# Mutating a nanobody against a DUF1877 protein

The target is a DUF1877 domain-containing protein from Bacteroidota.

Target sequence: MGMVGNYLRVSKSDLEEYLADSSKLEDRVYNEETDSDDNLVYIDKSWEGIFFLLTGTGIGNSVKATAPLRWILIAPQEIDPDQDLGYGPACYTSIEQTKEIHNALNKITLDELKNRYNSEAMMELSVYPEIWNDLDALEYLLDNYIVLKEFYEKAALENQAVIIFLN

Starting nanobody (the binder), with both chains numbered sequentially: EVKLVESGGGLVQPGGSLRLSCAASGSLRSLLFVGWYRQTPGKQRDLVADIWGDDNTNYGDSVKGRFTISRDNTKNTVYLQMNSLKPEDTAVYYCYGLTLVGEIYWGQGTQVTVSS

Predicted structure:
Amino acid sequence: MGMVGNYLRVSKSDLEEYLADSSKLEDRVYNEETDSDDNLVYIDKSWEGIFFLLTGTGIGNSVKATAPLRWILIAPQEIDPDQDLGYGPACYTSIEQTKEIHNALNKITLDELKNRYNSEAMMELSVYPEIWNDLDALEYLLDNYIVLKEFYEKAALENQAVIIFLN
Amino acid sequence: EVKLVESGGGLVQPGGSLRLSCAASGSLRSLLFVGWYRQTPGKQRDLVADIWGDDNTNYGDSVKGRFTISRDNTKNTVYLQMNSLKPEDTAVYYCYGLTLVGEIYWGQGTQVTVSS
Repeated sequence: MGMVGNYLRVSKSDLEEYLADSSKLEDRVYNEETDSDDNLVYIDKSWEGIFFLLTGTGIGNSVKATAPLRWILIAPQEIDPDQDLGYGPACYTSIEQTKEIHNALNKITLDELKNRYNSEAMMELSVYPEIWNDLDALEYLLDNYIVLKEFYEKAALENQAVIIFLN
Repeated sequence: EVKLVESGGGLVQPGGSLRLSCAASGSLRSLLFVGWYRQTPGKQRDLVADIWGDDNTNYGDSVKGRFTISRDNTKNTVYLQMNSLKPEDTAVYYCYGLTLVGEIYWGQGTQVTVSS
């Protein structure tokens, strides 16, 4: 119950393969071995909360969010607009866009993100899944952010693209 | 590509009801959420209600308890049931949706007028 954020780091050749035949992406992320795939991480329902901390807005106003931080969730291209991986198509960032995200994340300290947290604003904007009055909500966001930041560091260092989808 | 088309607006007396429909030409499942915003002249658009892919719903404070959003995937349509209407609900109501690549879809709007 709910929409889980999925992030998959892939080689250029794998990305090209999925762009040519999106069923291979579906086979990659929906098989019995996905739990052991080090290239696939989950950030649970934290995806819009993290988007808010990084960009200052919810996805309903995502046009006001600037790249490269906008691309942490609202990436500029889709794998296959007709594919449904759970809650719609996957989007992706190229190798160079992924490096831009990594570089931008490195400029932001965890203390700066803590200072951006604003439960009243996030509830007013209906930031998914509207848990921002809960006492542990900030810690929940930061724990998932650390997973995601480390993920982008690995993807950038290994010259990988990133595929994003909700399921 | 998705196209959103609203219907169901009109003139109604205070205390009355209306049901708005938002029909999609593409699959609703490609949208992170579908919702309704309303705009009165000279003011910004306000969130009325939205429904997300997992059927989670949100409502603006001024409409909670009076309005209900729902989705019928077989008809590829989102509904807004508006009960206990007040003069301050008078506005143009817009259907709105967003994809994971940031594509934004707005309907053309439907007028709701609540007047005695």

Every structure and binding outcome described here was predicted by computation, not measured.

## 1. D54L + N56I + N58H + L100V

With D54L + N56I + N58H + L100V, computed binding stayed about level, and the starting design remained the running best. In the binder's CDR2, D54 had hydrogen-bonded to target Y128 and packed against G2, M3 and Y87. L54 made no lasting contact, but I56 now reached target M3 and Y87, while H58 gave up the asparagine's contact with S126. In CDR3, the shorter V100 kept target C91 and traded L73 and I164 for E78 and P89. Gains and losses may have cancelled.

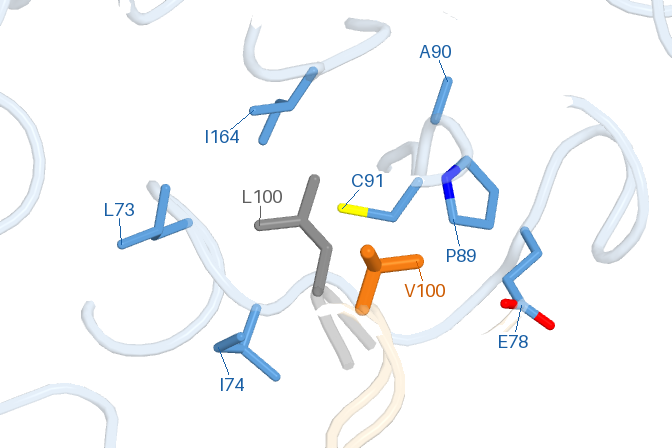
L100V near target L73, E78, P89 and C91, with the old side chain in gray, the new one in orange and target residues in blue. Throughout, dashed lines are the polar contacts of just the one model drawn; a bond that most other predictions lack is treated as absent in the text.

## 2. R29S + W52L

The R29S + W52L variant was predicted to bind more tightly and became the running best. In CDR1, R29 had formed a salt bridge with target D84 and a hydrogen bond to the G86 backbone. S29 instead bonded backbone to backbone with target G88. In CDR2, L52 kept the tryptophan's contacts with target M3 and Y128 but lost W47 and I59. Smaller side chains may have let the loops settle better, though neither mutation was tested alone.

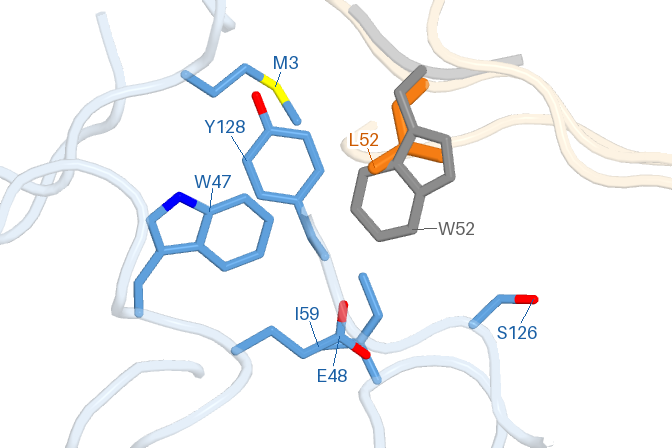
W52L among target M3, W47, I59 and Y128.

## 3. N58P

N58P sent computed binding sharply down and was discarded. Proline still lay against target S126, as asparagine had, but binder D54 lost its hydrogen bond to target Y128 and its packing on G2 and M3. Proline restricts the backbone and lacks an amide hydrogen, so it probably distorted the neighboring CDR2 loop.

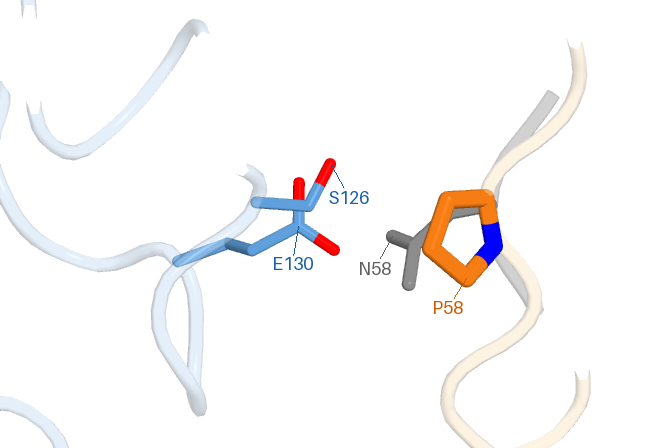
N58P beside target S126 and E130.

## 4. G53D + L98G

Predicted binding was much weaker with G53D + L98G, and the pair was dropped. No reliable pose emerged, so only the old contacts offer clues. Binder G53 had grazed target M3 and Y87, where an aspartate might be crowded and shielded from water. In CDR3, glycine removed the hydrophobic side chain that L98 had laid against target I59.

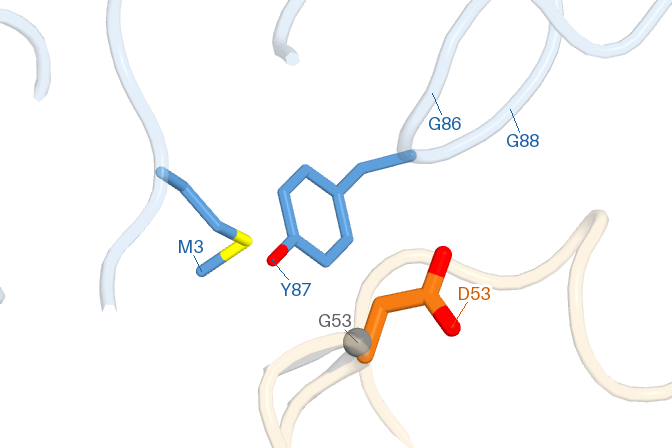
G53D near target M3, G86, Y87 and G88.

## 5. S30H + G53L + L100W + V101Y

Computed binding fell steeply for S30H + G53L + L100W + V101Y, leaving the running best unchanged. The variant could not be placed on the target with confidence. All four mutations added bulk where the binder already approached the target: S30 at P89, G53 at M3 and Y87, L100 at L73 and C91, and V101 at Q77, E78 and C91. Crowding was plausible, but no single site could be blamed.

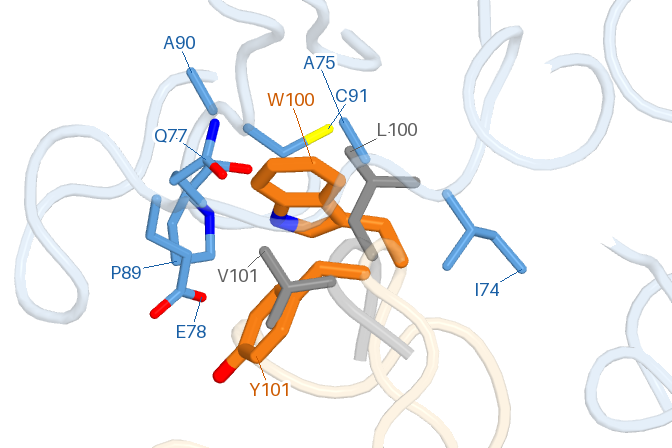
L100W + V101Y near target A75, Q77, E78 and C91, with the variant laid onto the earlier design's pose.

## 6. L52E + N56D

L52E + N56D was predicted to bind far more weakly and was not kept. Its pose was uncertain. Binder L52 had rested on target M3 and Y128, and N56 on Y128. Two new carboxylates probably suited this largely nonpolar patch poorly, especially with the target's acidic E130 nearby.

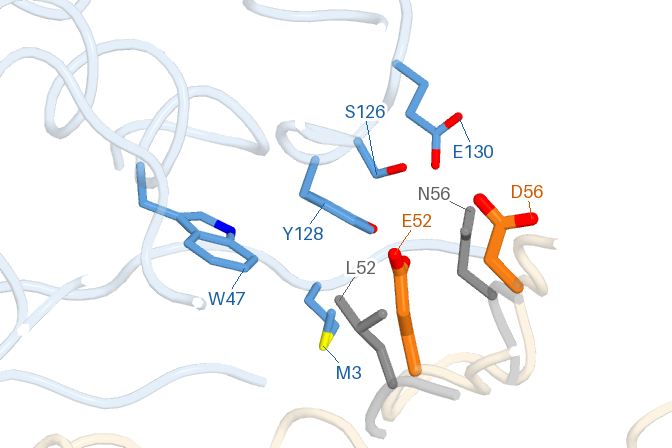
L52E + N56D near target M3, Y128 and E130.

## 7. S30R

Computed binding went up with S30R, which joined R29S + W52L in the running best. The CDR1 serine had simply packed against target P89. Arginine kept that contact, lay along target P81, hydrogen-bonded to its backbone and formed a salt bridge with E78. Its long, positively charged side chain seemed well matched to a loop offering both proline rings and an acid.

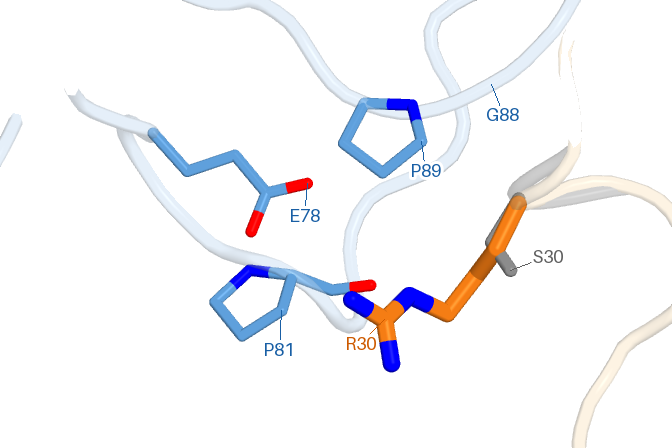
S30R with target E78, P81 and P89.

## 8. D54Q + D55F + L98W + L100Y

D54Q + D55F + L98W + L100Y brought a large drop in computed binding and was set aside. No convincing pose was found. The mutations replaced binder D54, which had hydrogen-bonded to target Y128, and D55, which had no stable contact. They also put larger aromatics where L98 had met target I59 and L100 had met L73 and C91. These rings may not have fitted, but the cause remained unresolved.

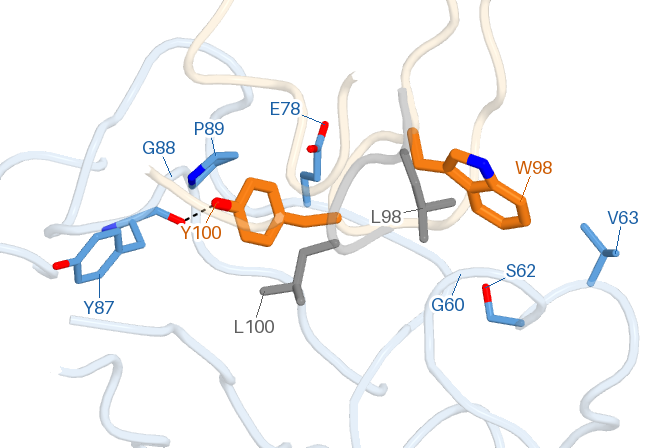
L98W + L100Y near target G60, V63, Y87 and P89.

## 9. R30S + D54N

With R30S + D54N, the nanobody was predicted to bind much more weakly, so the running best stood. Returning to serine removed the salt bridge to target E78 and left only glancing contact with P81 and P89. N54 still packed on target M3 and Y87, but hydrogen-bonded to the M1 backbone instead of Y128. Binder N56 also lost Y128. Undoing S30R probably explained part of the decline, and the looser hold on Y128 may have added to it.

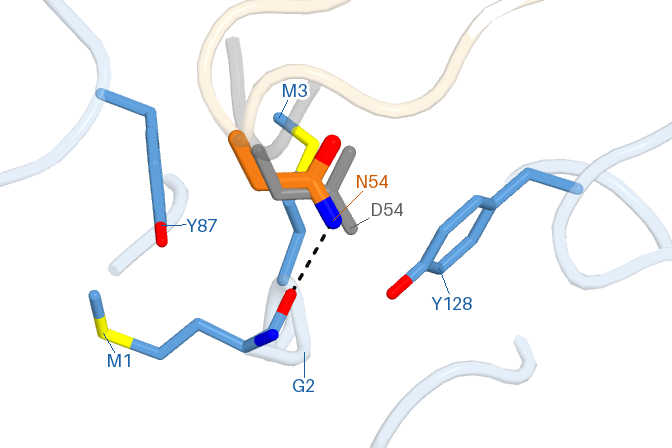
D54N among target M1, M3, Y87 and Y128.

## 10. N56A

N56A left computed binding essentially unchanged and was not carried forward. Alanine packed against target Y128 just as asparagine had, suggesting that this CDR2 contact did not need the amide group.

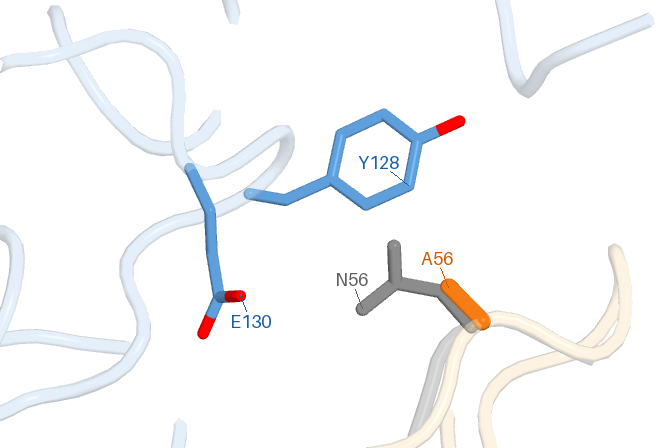
N56A beside target Y128 and E130.

## 11. L32Y + L52I + G53V + V101W

The L32Y + L52I + G53V + V101W variant was predicted to bind far more weakly and was abandoned. It had no dependable pose. Large rings replaced binder L32, which had touched target I59, and V101, which had touched Q77, E78 and C91. Meanwhile, two beta-branched residues entered CDR2 beside target M3. Either extra bulk or a constrained backbone could have spoiled the fit.

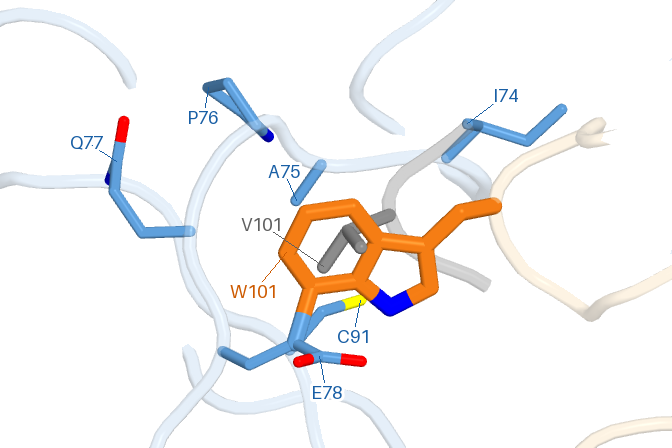
V101W near target Q77, E78 and C91.

## 12. S29P + L32I

Computed binding went down a long way with S29P + L32I, and neither mutation was retained. Binder S29 had by now only skimmed the target, and proline packed on target P89. I32 merely brushed target I59, which leucine had packed against. Binder R30 moved from target P81 and P89 to D84, G86 and Y87, suggesting that CDR1 had shifted. Its new salt bridge with D84 apparently did not compensate.

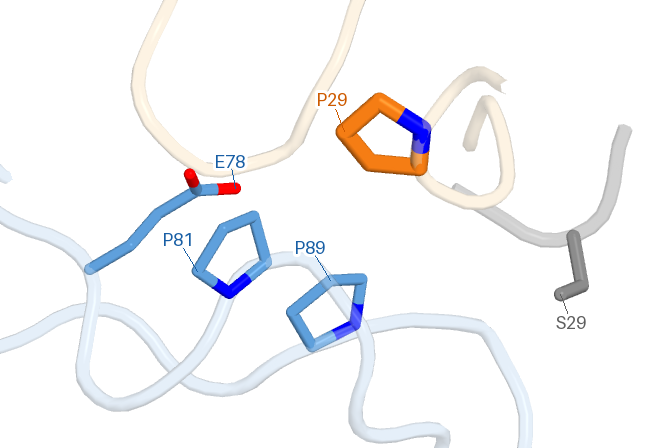
S29P near target E78, P81 and P89, with the old binder laid onto the new pose.

## 13. L31F + V34M + L100F + I104E

L31F + V34M + L100F + I104E raised computed binding, and all four mutations entered the running best. F100 left the leucine's partners, target L73 and C91, for G88, P89 and L166. E104 packed against target V63, which isoleucine had only grazed. Binder positions 31 and 34 made no persistent contact before or after, so any effect was probably through the shape of CDR1.

Elsewhere, binder L32 gained target I74, and V101 exchanged C91 for A75 and P76. Binder R30 lost target P89, and L98 lost I59. This broad repacking did not single out one mutation as the cause.

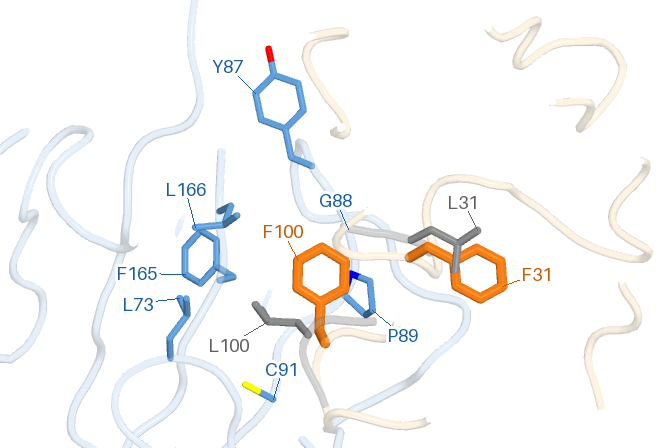
L100F + L31F with target L73, G88, P89, C91 and L166.

## 14. L32I

On its own, L32I made no appreciable difference to computed binding, and the running best kept leucine. Isoleucine held on to target I74 and swapped I59 for L166, so this hydrophobic patch appeared to accept either isomer. That pointed toward proline as the main problem in variant 12, although the surrounding sequence had since changed.

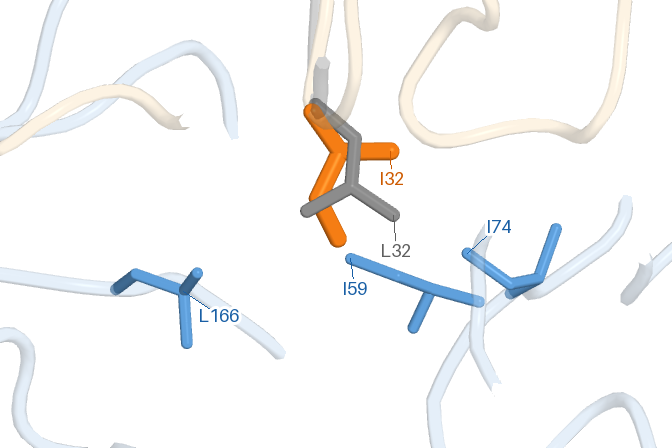
L32I among target I59, I74 and L166.

## 15. F100L

Reverting with F100L gave about the same predicted binding, so phenylalanine stayed. Leucine returned to target L73 and C91, giving up G88, P89 and L166. Both hydrophobic side chains found somewhere to pack. The gain in variant 13 therefore probably owed more to L31F, V34M or I104E than to L100F.

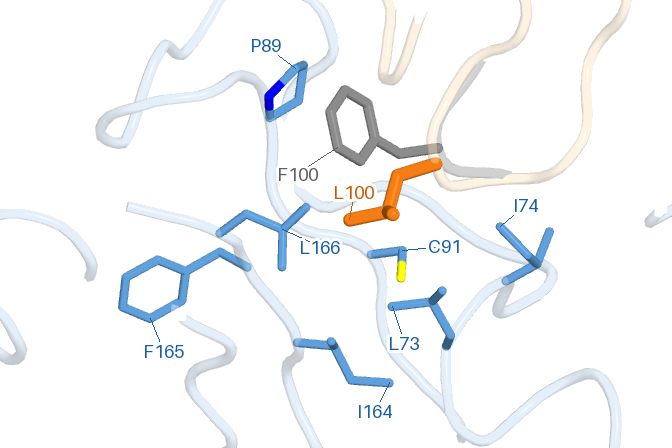
F100L among target L73, P89, C91 and L166.

## 16. D54F + N58T

D54F + N58T lowered computed binding and was not adopted. T58 preserved the packing and the hydrogen bond that N58 by now made with target S126. F54, however, only skimmed target Y87, losing the aspartate's packing on M3 and Y128 and its hydrogen bond to Y128. This made D54F the likelier cause. D54L had been tolerated in variant 1, but there I56 had taken over some of the packing.

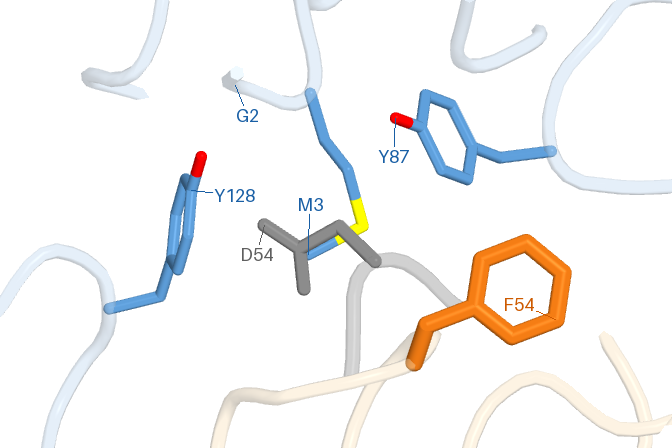
D54F near target M3, Y87 and Y128.

## 17. G53A + V101L

G53A + V101L was predicted to bind much more weakly and did not displace the running best. A53 pressed on target Y87, which glycine had only brushed, and neighboring binder D54 lost its packing on target Y128. L101 kept target P76, Q77 and E78 but exchanged A75 for C91. In CDR1, R30 lost target P81 and L32 lost I74. Even modest added bulk may have nudged the binder out of place, though the two mutations were not separated.

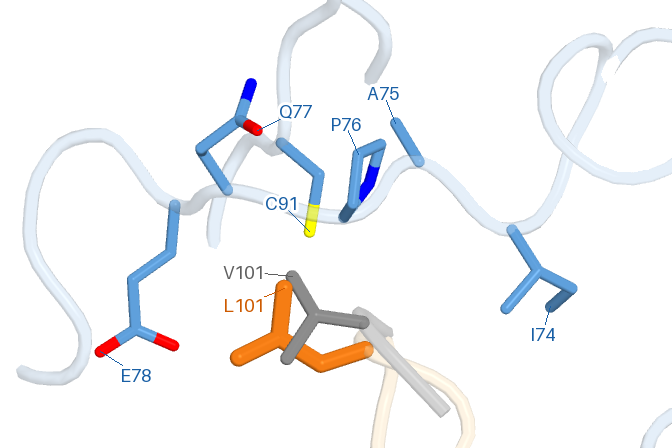
V101L beside target A75, P76, Q77, E78 and C91.

## The best design

The best design overall was variant 13, carrying R29S + S30R + L31F + V34M + W52L + L100F + I104E. It was predicted to bind far more tightly than the starting nanobody, with a confidently modelled interface.

Final sequence: EVKLVESGGGLVQPGGSLRLSCAASGSLSRFLFMGWYRQTPGKQRDLVADILGDDNTNYGDSVKGRFTISRDNTKNTVYLQMNSLKPEDTAVYYCYGLTFVGEEYWGQGTQVTVSS

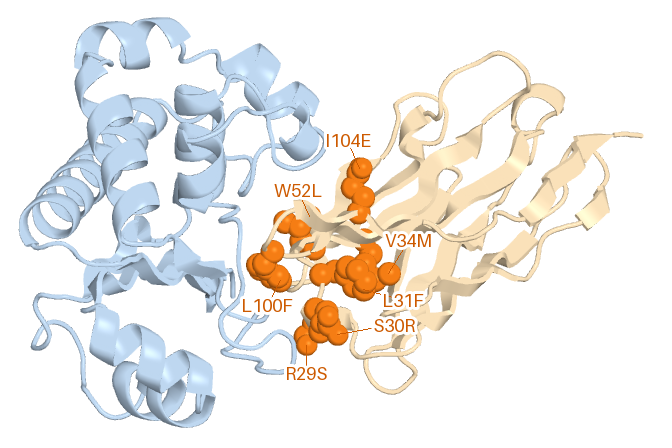
The final complex, with the target in pale blue, the binder in pale orange and side chains that differ from the start as orange spheres.

## What this target wants from a binder

The predictions favored moderately sized hydrophobic side chains at the center of the interface. Binder L32 and F33 covered target I59, with L32 also reaching I74, and isoleucine served about equally at 32. Position 100 accepted phenylalanine against target G88, P89 and L166, or leucine against L73 and C91. The compact V101 lay along the target loop from A75 to E78, and E104 rested on target V63.

Around target M3 and Y128, the predictions favored binder L52 for packing and D54 for a hydrogen bond to Y128, with N58 bonding to target S126. Position 56 could be asparagine or alanine. In CDR1, arginine at 30 was preferred over serine. It still packed on target P81 in the final model, although its salt bridge with E78 was no longer among the listed contacts.

The clearest thing to avoid was proline at binder position 58, and probably at 29. Every variant that replaced G53, enlarged V101, put tryptophan or tyrosine at 100, or changed L98 also had much weaker computed binding, as did the one with acids at 52 and 56. Those mutations always came with others, so they are cautions rather than separate rules.